# Side-chain swaps in a minibinder against a DUF192 protein

The target was a DUF192 domain-containing protein from a Myxococcales bacterium, and the sequence used may represent a single domain of it.

Target sequence: MRSLILLSLLLATPCQPSISFEGKAQTHRIQVDVARTPKQREQGLMFVEDLSKDQGMWFVFNNEQMRQFWMKNTLIPLDIIFVNSKLKVINIVHRAQPKTLTPRRSKAPAQYVLELLGGQAKRRGLKAGTLLSTCGLASP

The binder was a helical miniprotein of 80 residues.

Starting sequence: MDFEDLFEFLKYMLDSKDLKKQLKEYFKQFGLSDKKYKEVLKAVEDYKKGKMGAAALQKFLEKLFGDDLEAFMEKFVPYH

Backbone model:
Amino acid sequence: MRSLILLSLLLATPCQPSISFEGKAQTHRIQVDVARTPKQREQGLMFVEDLSKDQGMWFVFNNEQMRQFWMKNTLIPLDIIFVNSKLKVINIVHRAQPKTLTPRRSKAPAQYVLELLGGQAKRRGLKAGTLLSTCGLASP
Amino acid sequence: MDFEDLFEFLKYMLDSKDLKKQLKEYFKQFGLSDKKYKEVLKAVEDYKKGKMGAAALQKFLEKLFGDDLEAFMEKFVPYH
Repeated sequence: MRSLILLSLLLATPCQPSISFEGKAQTHRIQVDVARTPKQREQGLMFVEDLSKDQGMWFVFNNEQMRQFWMKNTLIPLDIIFVNSKLKVINIVHRAQPKTLTPRRSKAPAQYVLELLGGQAKRRGLKAGTLLSTCGLASP
Repeated sequence: MDFEDLFEFLKYMLDSKDLKKQLKEYFKQFGLSDKKYKEVLKAVEDYKKGKMGAAALQKFLEKLFGDDLEAFMEKFVPYH
């Protein structure tokens, strides 16, 4: 009884919030901060000076809509990855230039956005049509 | 949603044919006339030139959009 309870607790331990996908030769995993509230989505990665190659931000919206993002007050280059409600990558804006106000748009309605350090999407083989998996993330 | 981002993006839009077209398309979606679209362009130009203050521009947009203002801002103003 006690051993089974302890084993069940170990098996139920949640992973850290992350996004994963199959790349060319390996599974890639990105640890994410989640922007779920309006305030969190408005803040995004503003004023962030460092982002590791294995870190990103996962934006969660209430619905699937055309989305646009800018680099206002954003100090590092980002890959901006638009994702539909089925966790499929729609399109990627690679290496969005810091501090630029040009809107970067989804090409179809997106429910999620993933932001990575600029260049990581290409290096990891992330592209339109890639299916993402989540761990440790609540649904919308 | 803050008005500072809205106003900065509206000023940026004045120099972009693509963004003006996008704004015009959103006006149609919100049931606003082409005349109202042109009035907004004029108001934003006056704001950029210092002829209209931020509070006056905010009040103008609140009157124009009414209850739809938050929905418009969510569609038009980019996220970070």

The target's site consisted mostly of loops. Gln68, Phe69 and Trp70 offered backbone hydrogen bonds and aromatic surface, Leu101, Thr102 and Pro103 formed a largely nonpolar patch, and Arg41, Glu42, Arg67, Lys72 and Arg105 supplied charge. The binder met this site mainly through helices 1 and 2 and its C-terminal loop.

All structures and binding effects described here were computed, not measured. Each round made swaps in the best binder so far, called the reference, and was judged against it.

## Round 1: Tyr12 to Trp, Leu23 to Tyr

When the binder took tryptophan in place of Tyr12 and tyrosine in place of Leu23, its complex was predicted to form less readily. On helix 1, the larger ring kept the target's Leu101 and Thr102 and reached Pro103, but gave up a hydrogen bond to Thr102. On helix 2, Tyr23 hydrogen-bonded to target Arg105, where leucine had lacked a lasting partner. However, binder Leu19 left target Pro103, and binder Gln22 lost its bond to target Gln68, which may have outweighed the gains.

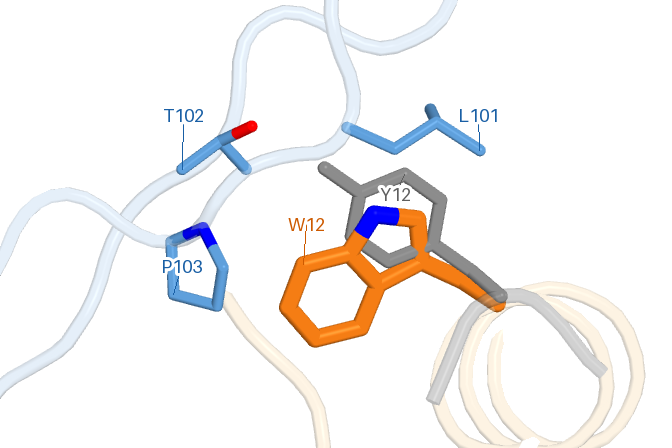
Tryptophan (orange) in place of binder Tyr12 (gray), with target Leu101, Thr102 and Pro103 in blue. Throughout, dashed lines are the polar contacts of just the one model drawn; the discussion ignores those that don't recur across predictions.

## Round 2: Glu8 to Thr, His80 to Asn

Threonine in place of Glu8, with asparagine in place of His80, was a predicted gain for binding. On helix 1, Glu8 had touched target Leu101 and formed a salt bridge with Lys72, whereas threonine rested on target Trp70.

At the binder's C-terminus, histidine had lain against the target's Glu42, Met46, Trp70 and Lys72. Asparagine retained the Met46 contact and a hydrogen bond to Trp70, and traded a bond to the Glu42 backbone for bonds to target Thr74 and the backbones of Arg41 and Lys72. Its compact amide plausibly suited these polar groups, though neither swap was tested alone. This design became the reference.

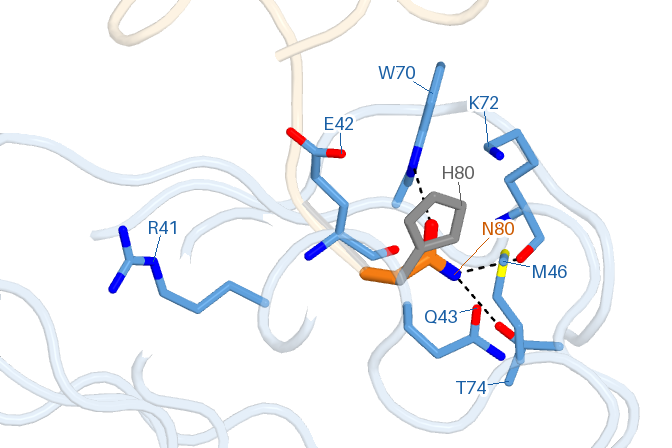
Asparagine in place of binder His80, among target Arg41, Met46, Trp70, Lys72 and Thr74.

## Round 3: Thr8 to Tyr, Pro78 to Val

With tyrosine in place of Thr8 and valine in place of Pro78, the binder was expected to bind far less tightly. Tyr8 left the target's Trp70 for its Pro38, Lys39 and Glu42. In the terminal loop, valine touched target Gln68, Phe69 and Trp70 as proline had, but the binder shifted and its Asp5 also came off Trp70. The bulky ring or the loss of proline's rigidity could have caused the move.

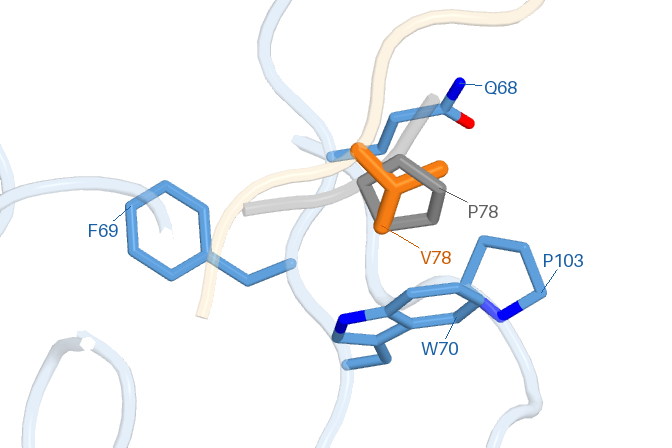
Valine in place of binder Pro78, beside target Gln68, Phe69, Trp70 and Pro103.

## Round 4: Asp5 to Leu, Leu19 to Phe

Given leucine in place of Asp5 and phenylalanine in place of Leu19, the binder now bound far less readily in the prediction. Leu5, on helix 1, lay against target Glu42, Trp70 and Lys72, but could not replace aspartate's salt bridge to Lys72. On helix 2, Phe19 lost leucine's hold on target Pro103, and binder Phe9 lost that contact too. Covering charged groups with a nonpolar side chain may have added to the cost.

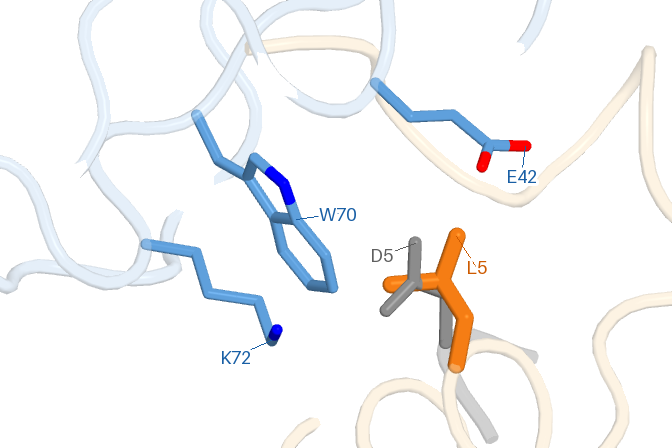
Leucine in place of binder Asp5, near target Glu42, Trp70 and Lys72.

## Round 5: Phe9 to Leu, Asn80 to Asp

Modelling indicated that leucine in place of Phe9 and aspartate in place of Asn80 greatly weakened the interface. The binder could not be placed reliably, so its new contacts were unknown. Phe9, on helix 1, had covered target Trp70 and Pro103, and leucine offered less surface. Aspartate lacked the amide donor with which Asn80 could bond to a backbone carbonyl. Either loss might have mattered.

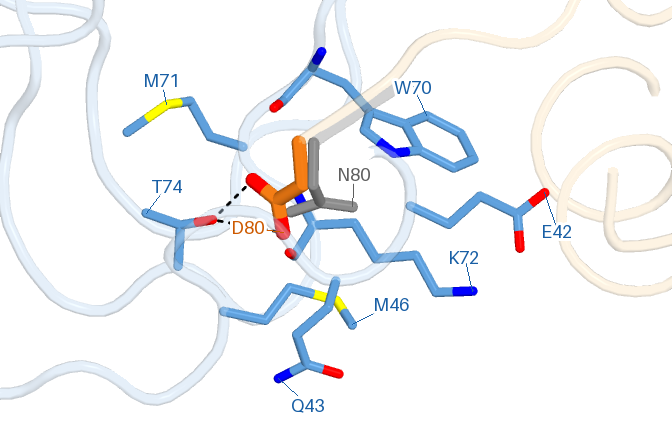
Aspartate in place of binder Asn80, with target Met46, Trp70, Lys72 and Thr74.

## Round 6: Asp5 to Glu, Lys75 to Gln

When glutamate stood in place of Asp5 and glutamine in place of Lys75, the complex was predicted to form less readily. The longer acid preserved the salt bridge to target Lys72 but no longer leaned on Trp70, a possible source of the decline. Binder position 75, on helix 5, only grazed target Gln65 and Gln68 with either side chain.

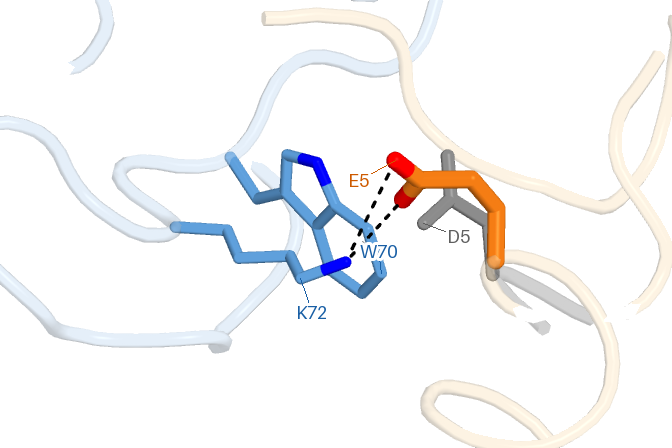
Glutamate in place of binder Asp5, beside target Trp70 and Lys72.

## Round 7: Phe76 to Tyr, Pro78 to Leu

Tyrosine in place of Phe76, with leucine in place of Pro78, was a large predicted loss for binding. Position 76, on helix 5, lost its backbone hydrogen bond to target Gln68. Leu78 kept proline's partners and added target Pro103, but the binder moved, bringing its Asp2 to target Arg41 and Asn62 and taking its Asp5 off target Trp70. As in round 3, proline may have been holding the loop in register.

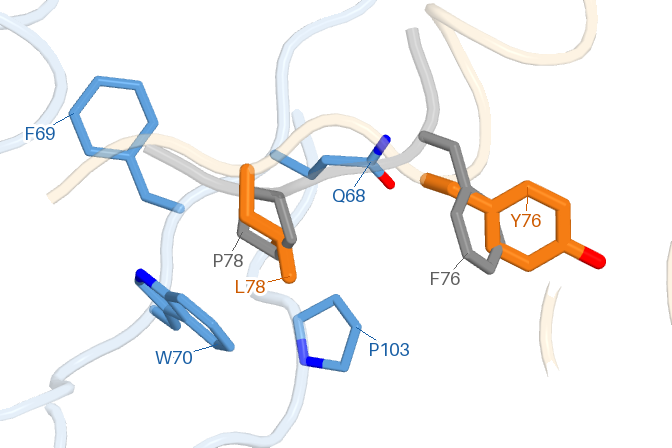
Leucine in place of binder Pro78 and tyrosine in place of Phe76, with target Gln68, Phe69, Trp70 and Pro103.

## Round 8: Phe9 to Leu, Asn80 to Lys

With leucine in place of Phe9 and lysine in place of Asn80, the binder was expected to bind much less tightly. No dependable arrangement emerged. A long, charged lysine probably could not reproduce asparagine's bonds to target Trp70, Lys72 and Thr74. Because Leu9 also appeared in round 5, however, losing the aromatic ring could have explained both results.

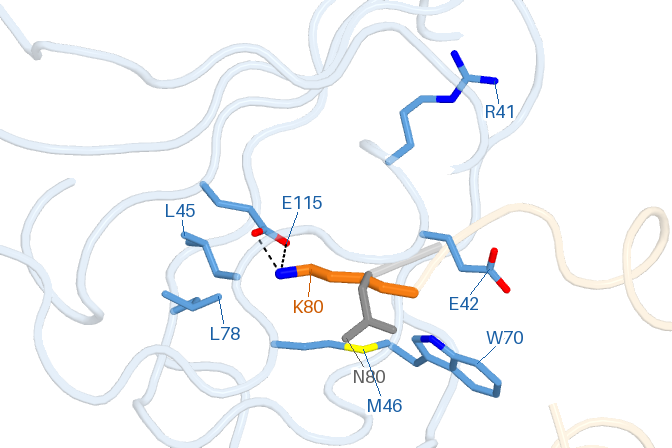
Lysine in place of binder Asn80, with target Arg41, Glu42, Met46, Trp70 and Glu115.

## Round 9: Leu19 to Tyr, Asn80 to Tyr

Carrying tyrosine in place of both Leu19 and Asn80, the binder was predicted to engage the target far less readily. Its position became uncertain. Leu19 had rested on target Pro103, and Asn80 had sat against target Met46 amid hydrogen-bonding partners. A large phenol ring may have fitted poorly in either place.

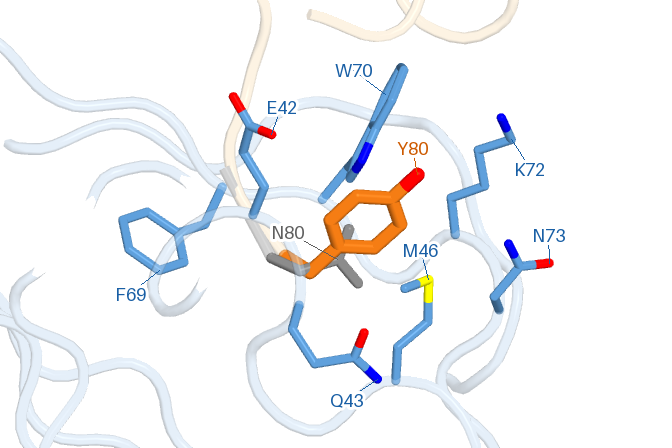
Tyrosine in place of binder Asn80, with target Glu42, Met46, Trp70 and Lys72.

## Round 10: Tyr12 to Trp, Gln58 to Glu

In the model, tryptophan in place of Tyr12 and glutamate in place of Gln58 weakened the interface. Trp12 reached target Pro103 but lost Leu101 and the hydrogen bond to Thr102, while binder Phe9 exchanged target Trp70 for Gln68. Position 58, on helix 4, had no persistent partner before or after. The rearranged packing on helix 1 seemed the likelier cause, although the added charge could not be excluded.

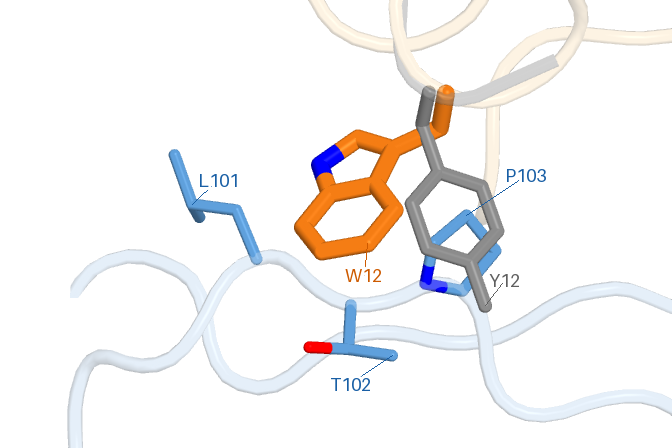
Tryptophan in place of binder Tyr12, with the old binder laid onto the new pose beside target Leu101, Thr102 and Pro103.

## Round 11: Asp5 to Arg, Tyr26 to Glu

When the binder received arginine in place of Asp5 and glutamate in place of Tyr26, its complex was predicted to form more readily. Asp5 had paired with target Lys72 while sitting close to the like-charged Glu42. Arginine instead formed a salt bridge with Glu42 and stayed against Trp70, and binder Glu4 took over Lys72.

On helix 2, Glu26 paired with target Arg105, where tyrosine had made no stable contact, as binder Asp18 released it. Binder Glu74 also paired with target Arg67. Better charge matching apparently outweighed the departure of binder Phe9 and Leu19 from target Pro103. Both swaps entered the reference.

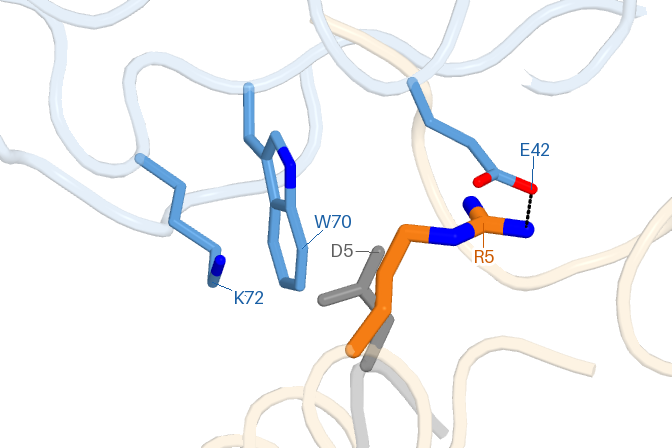
Arginine in place of binder Asp5, near target Glu42, Trp70 and Lys72.

## Round 12: Glu4 to Tyr, Gln22 to Ile

Tyrosine in place of Glu4, with isoleucine in place of Gln22, was a large computed loss for binding. On helix 1, the salt bridge to target Lys72 gave way to a glancing contact. On helix 2, Gln22 had only brushed target Arg105, and isoleucine found no lasting partner. The broken charge pair was the most apparent explanation.

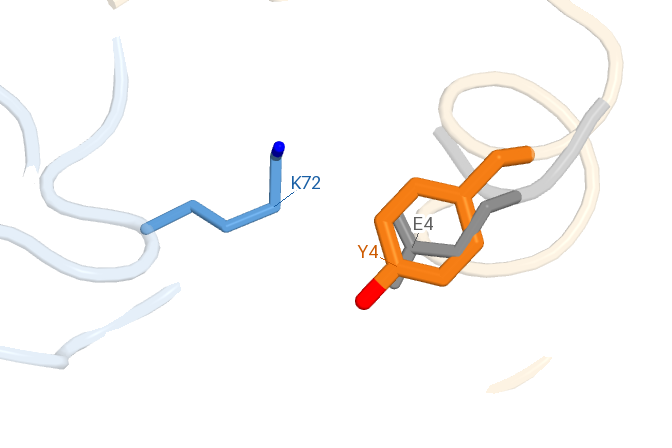
Tyrosine in place of binder Glu4, beside target Lys72.

## Round 13: Glu74 to Phe, Pro78 to Arg

With phenylalanine in place of Glu74 and arginine in place of Pro78, much looser binding was expected. The modelled complex was too uncertain to interpret. Phenylalanine could not have kept the salt bridge from helix 5 to target Arg67, and arginine was probably a poor match for target Phe69, Trp70 and Pro103, where proline had nestled.

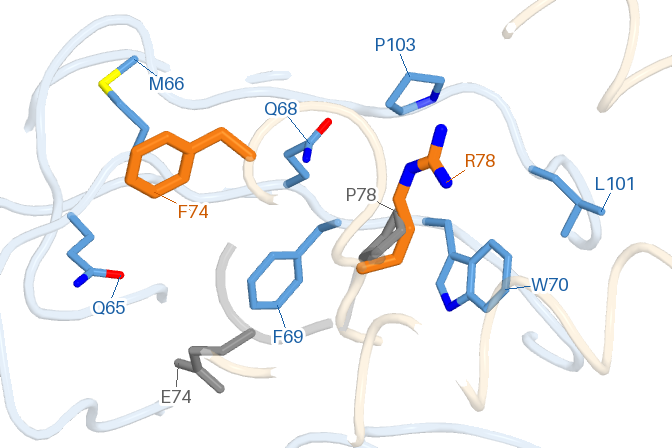
Arginine in place of binder Pro78 and phenylalanine in place of Glu74, with target Gln68, Phe69, Trp70 and Pro103.

## Round 14: Tyr12 to Trp, Leu23 to Tyr

Given tryptophan in place of Tyr12 and tyrosine in place of Leu23, the binder now bound more readily in the prediction. As in round 1, Trp12 traded the hydrogen bond to target Thr102 for packing that extended to Pro103, and Tyr23 bonded to target Arg105. Binder Arg5 left target Trp70, and binder Glu26 released Arg105.

The contacts of binder Leu19 and Gln22 that this pair had cost in round 1 were already absent, which may explain the reversal. Both swaps were carried into the reference.

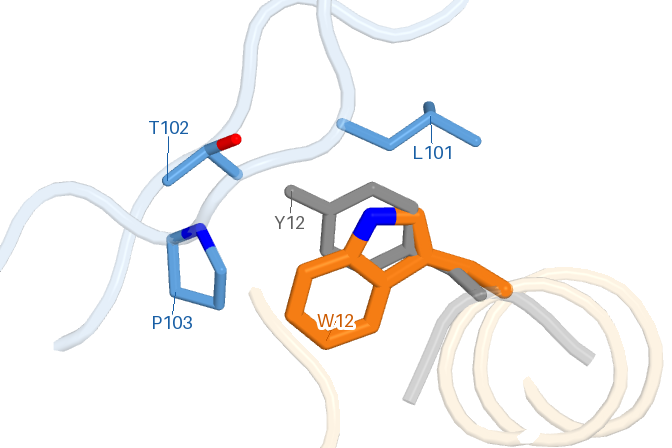
Tryptophan in place of binder Tyr12, beside target Leu101, Thr102 and Pro103.

## Round 15: Arg5 to Asp, Pro78 to Ala

Modelling indicated that aspartate in place of Arg5 and alanine in place of Pro78 sharply weakened the interface. No trustworthy placement was found. Aspartate presumably turned attraction to target Glu42 into repulsion, while alanine offered less rigidity and less surface for target Phe69, Trp70 and Pro103.

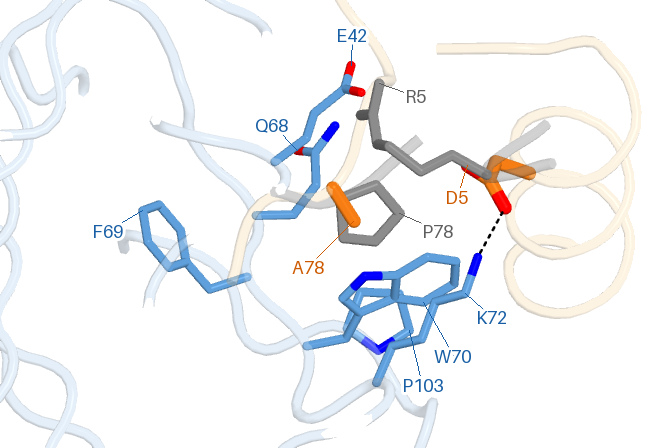
Alanine in place of binder Pro78 and aspartate in place of Arg5, with target Glu42, Phe69, Trp70, Lys72 and Pro103.

## Round 16: Thr8 to Lys, Val77 to Ile

When lysine stood in place of Thr8 and isoleucine in place of Val77, the complex was predicted to form far less readily. Its geometry was left unresolved. Thr8 had fitted against target Trp70, Lys72 and Leu101, where lysine might have brought crowding and charge repulsion. Val77, in the binder's terminal loop, had only skimmed Trp70, though extra bulk there could also have contributed.

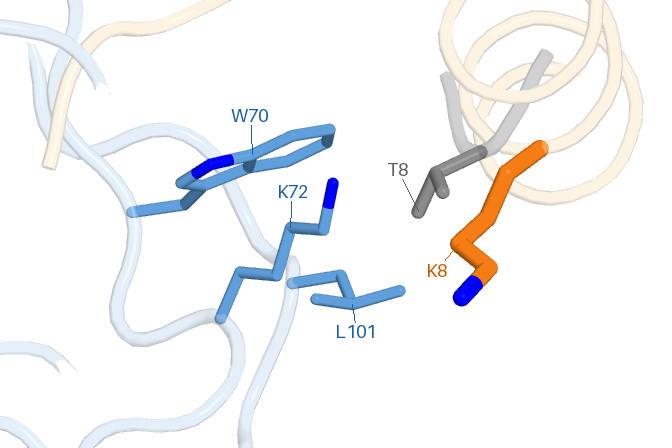
Lysine in place of binder Thr8, near target Trp70, Lys72 and Leu101.

## The final design

The best design came from round 14 and was predicted to bind far better than the start. It carried Arg5, Thr8, Trp12, Tyr23, Glu26 and Asn80.

Final sequence: MDFERLFTFLKWMLDSKDLKKQYKEEFKQFGLSDKKYKEVLKAVEDYKKGKMGAAALQKFLEKLFGDDLEAFMEKFVPYN

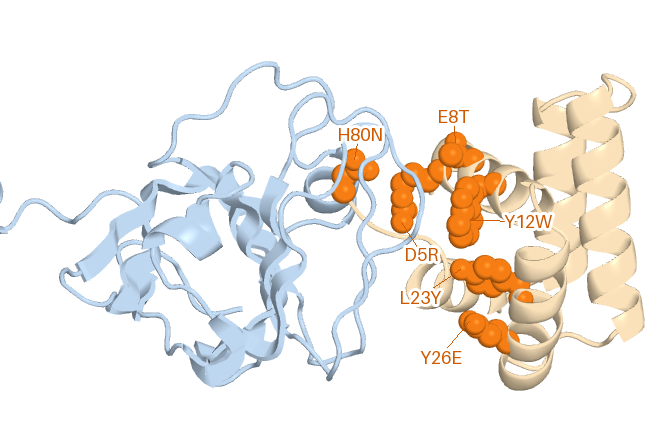
The whole final complex, with the target pale blue, the binder pale orange and side chains that differ from the start as orange spheres.

## What the target wanted

Because swaps came in pairs, preferences at single positions remained inferences. In the binder's terminal loop, the predictions favored a rigid Pro78 against target Phe69 and Trp70, and a small neutral amide at position 80. Between them, binder Tyr79, which was never varied, paired its backbone with those of target Gln68 and Trp70.

On helix 1, they favored a compact Thr8 and an aromatic Phe9 against target Trp70, and an aromatic residue at position 12 over target Leu101 to Pro103. Tryptophan there was favored only alongside binder Tyr23, which bonded to target Arg105, and only after the other retained swaps. Around this core they favored complementary charges, with binder Glu4, Arg5 and Glu74 facing target Lys72, Glu42 and Arg67, respectively.

The predictions argued against replacing binder Pro78 or Phe9, placing long or bulky residues at position 8, putting aromatic rings at 19, using charged or large residues at 80, and exchanging salt-bridging side chains for uncharged ones.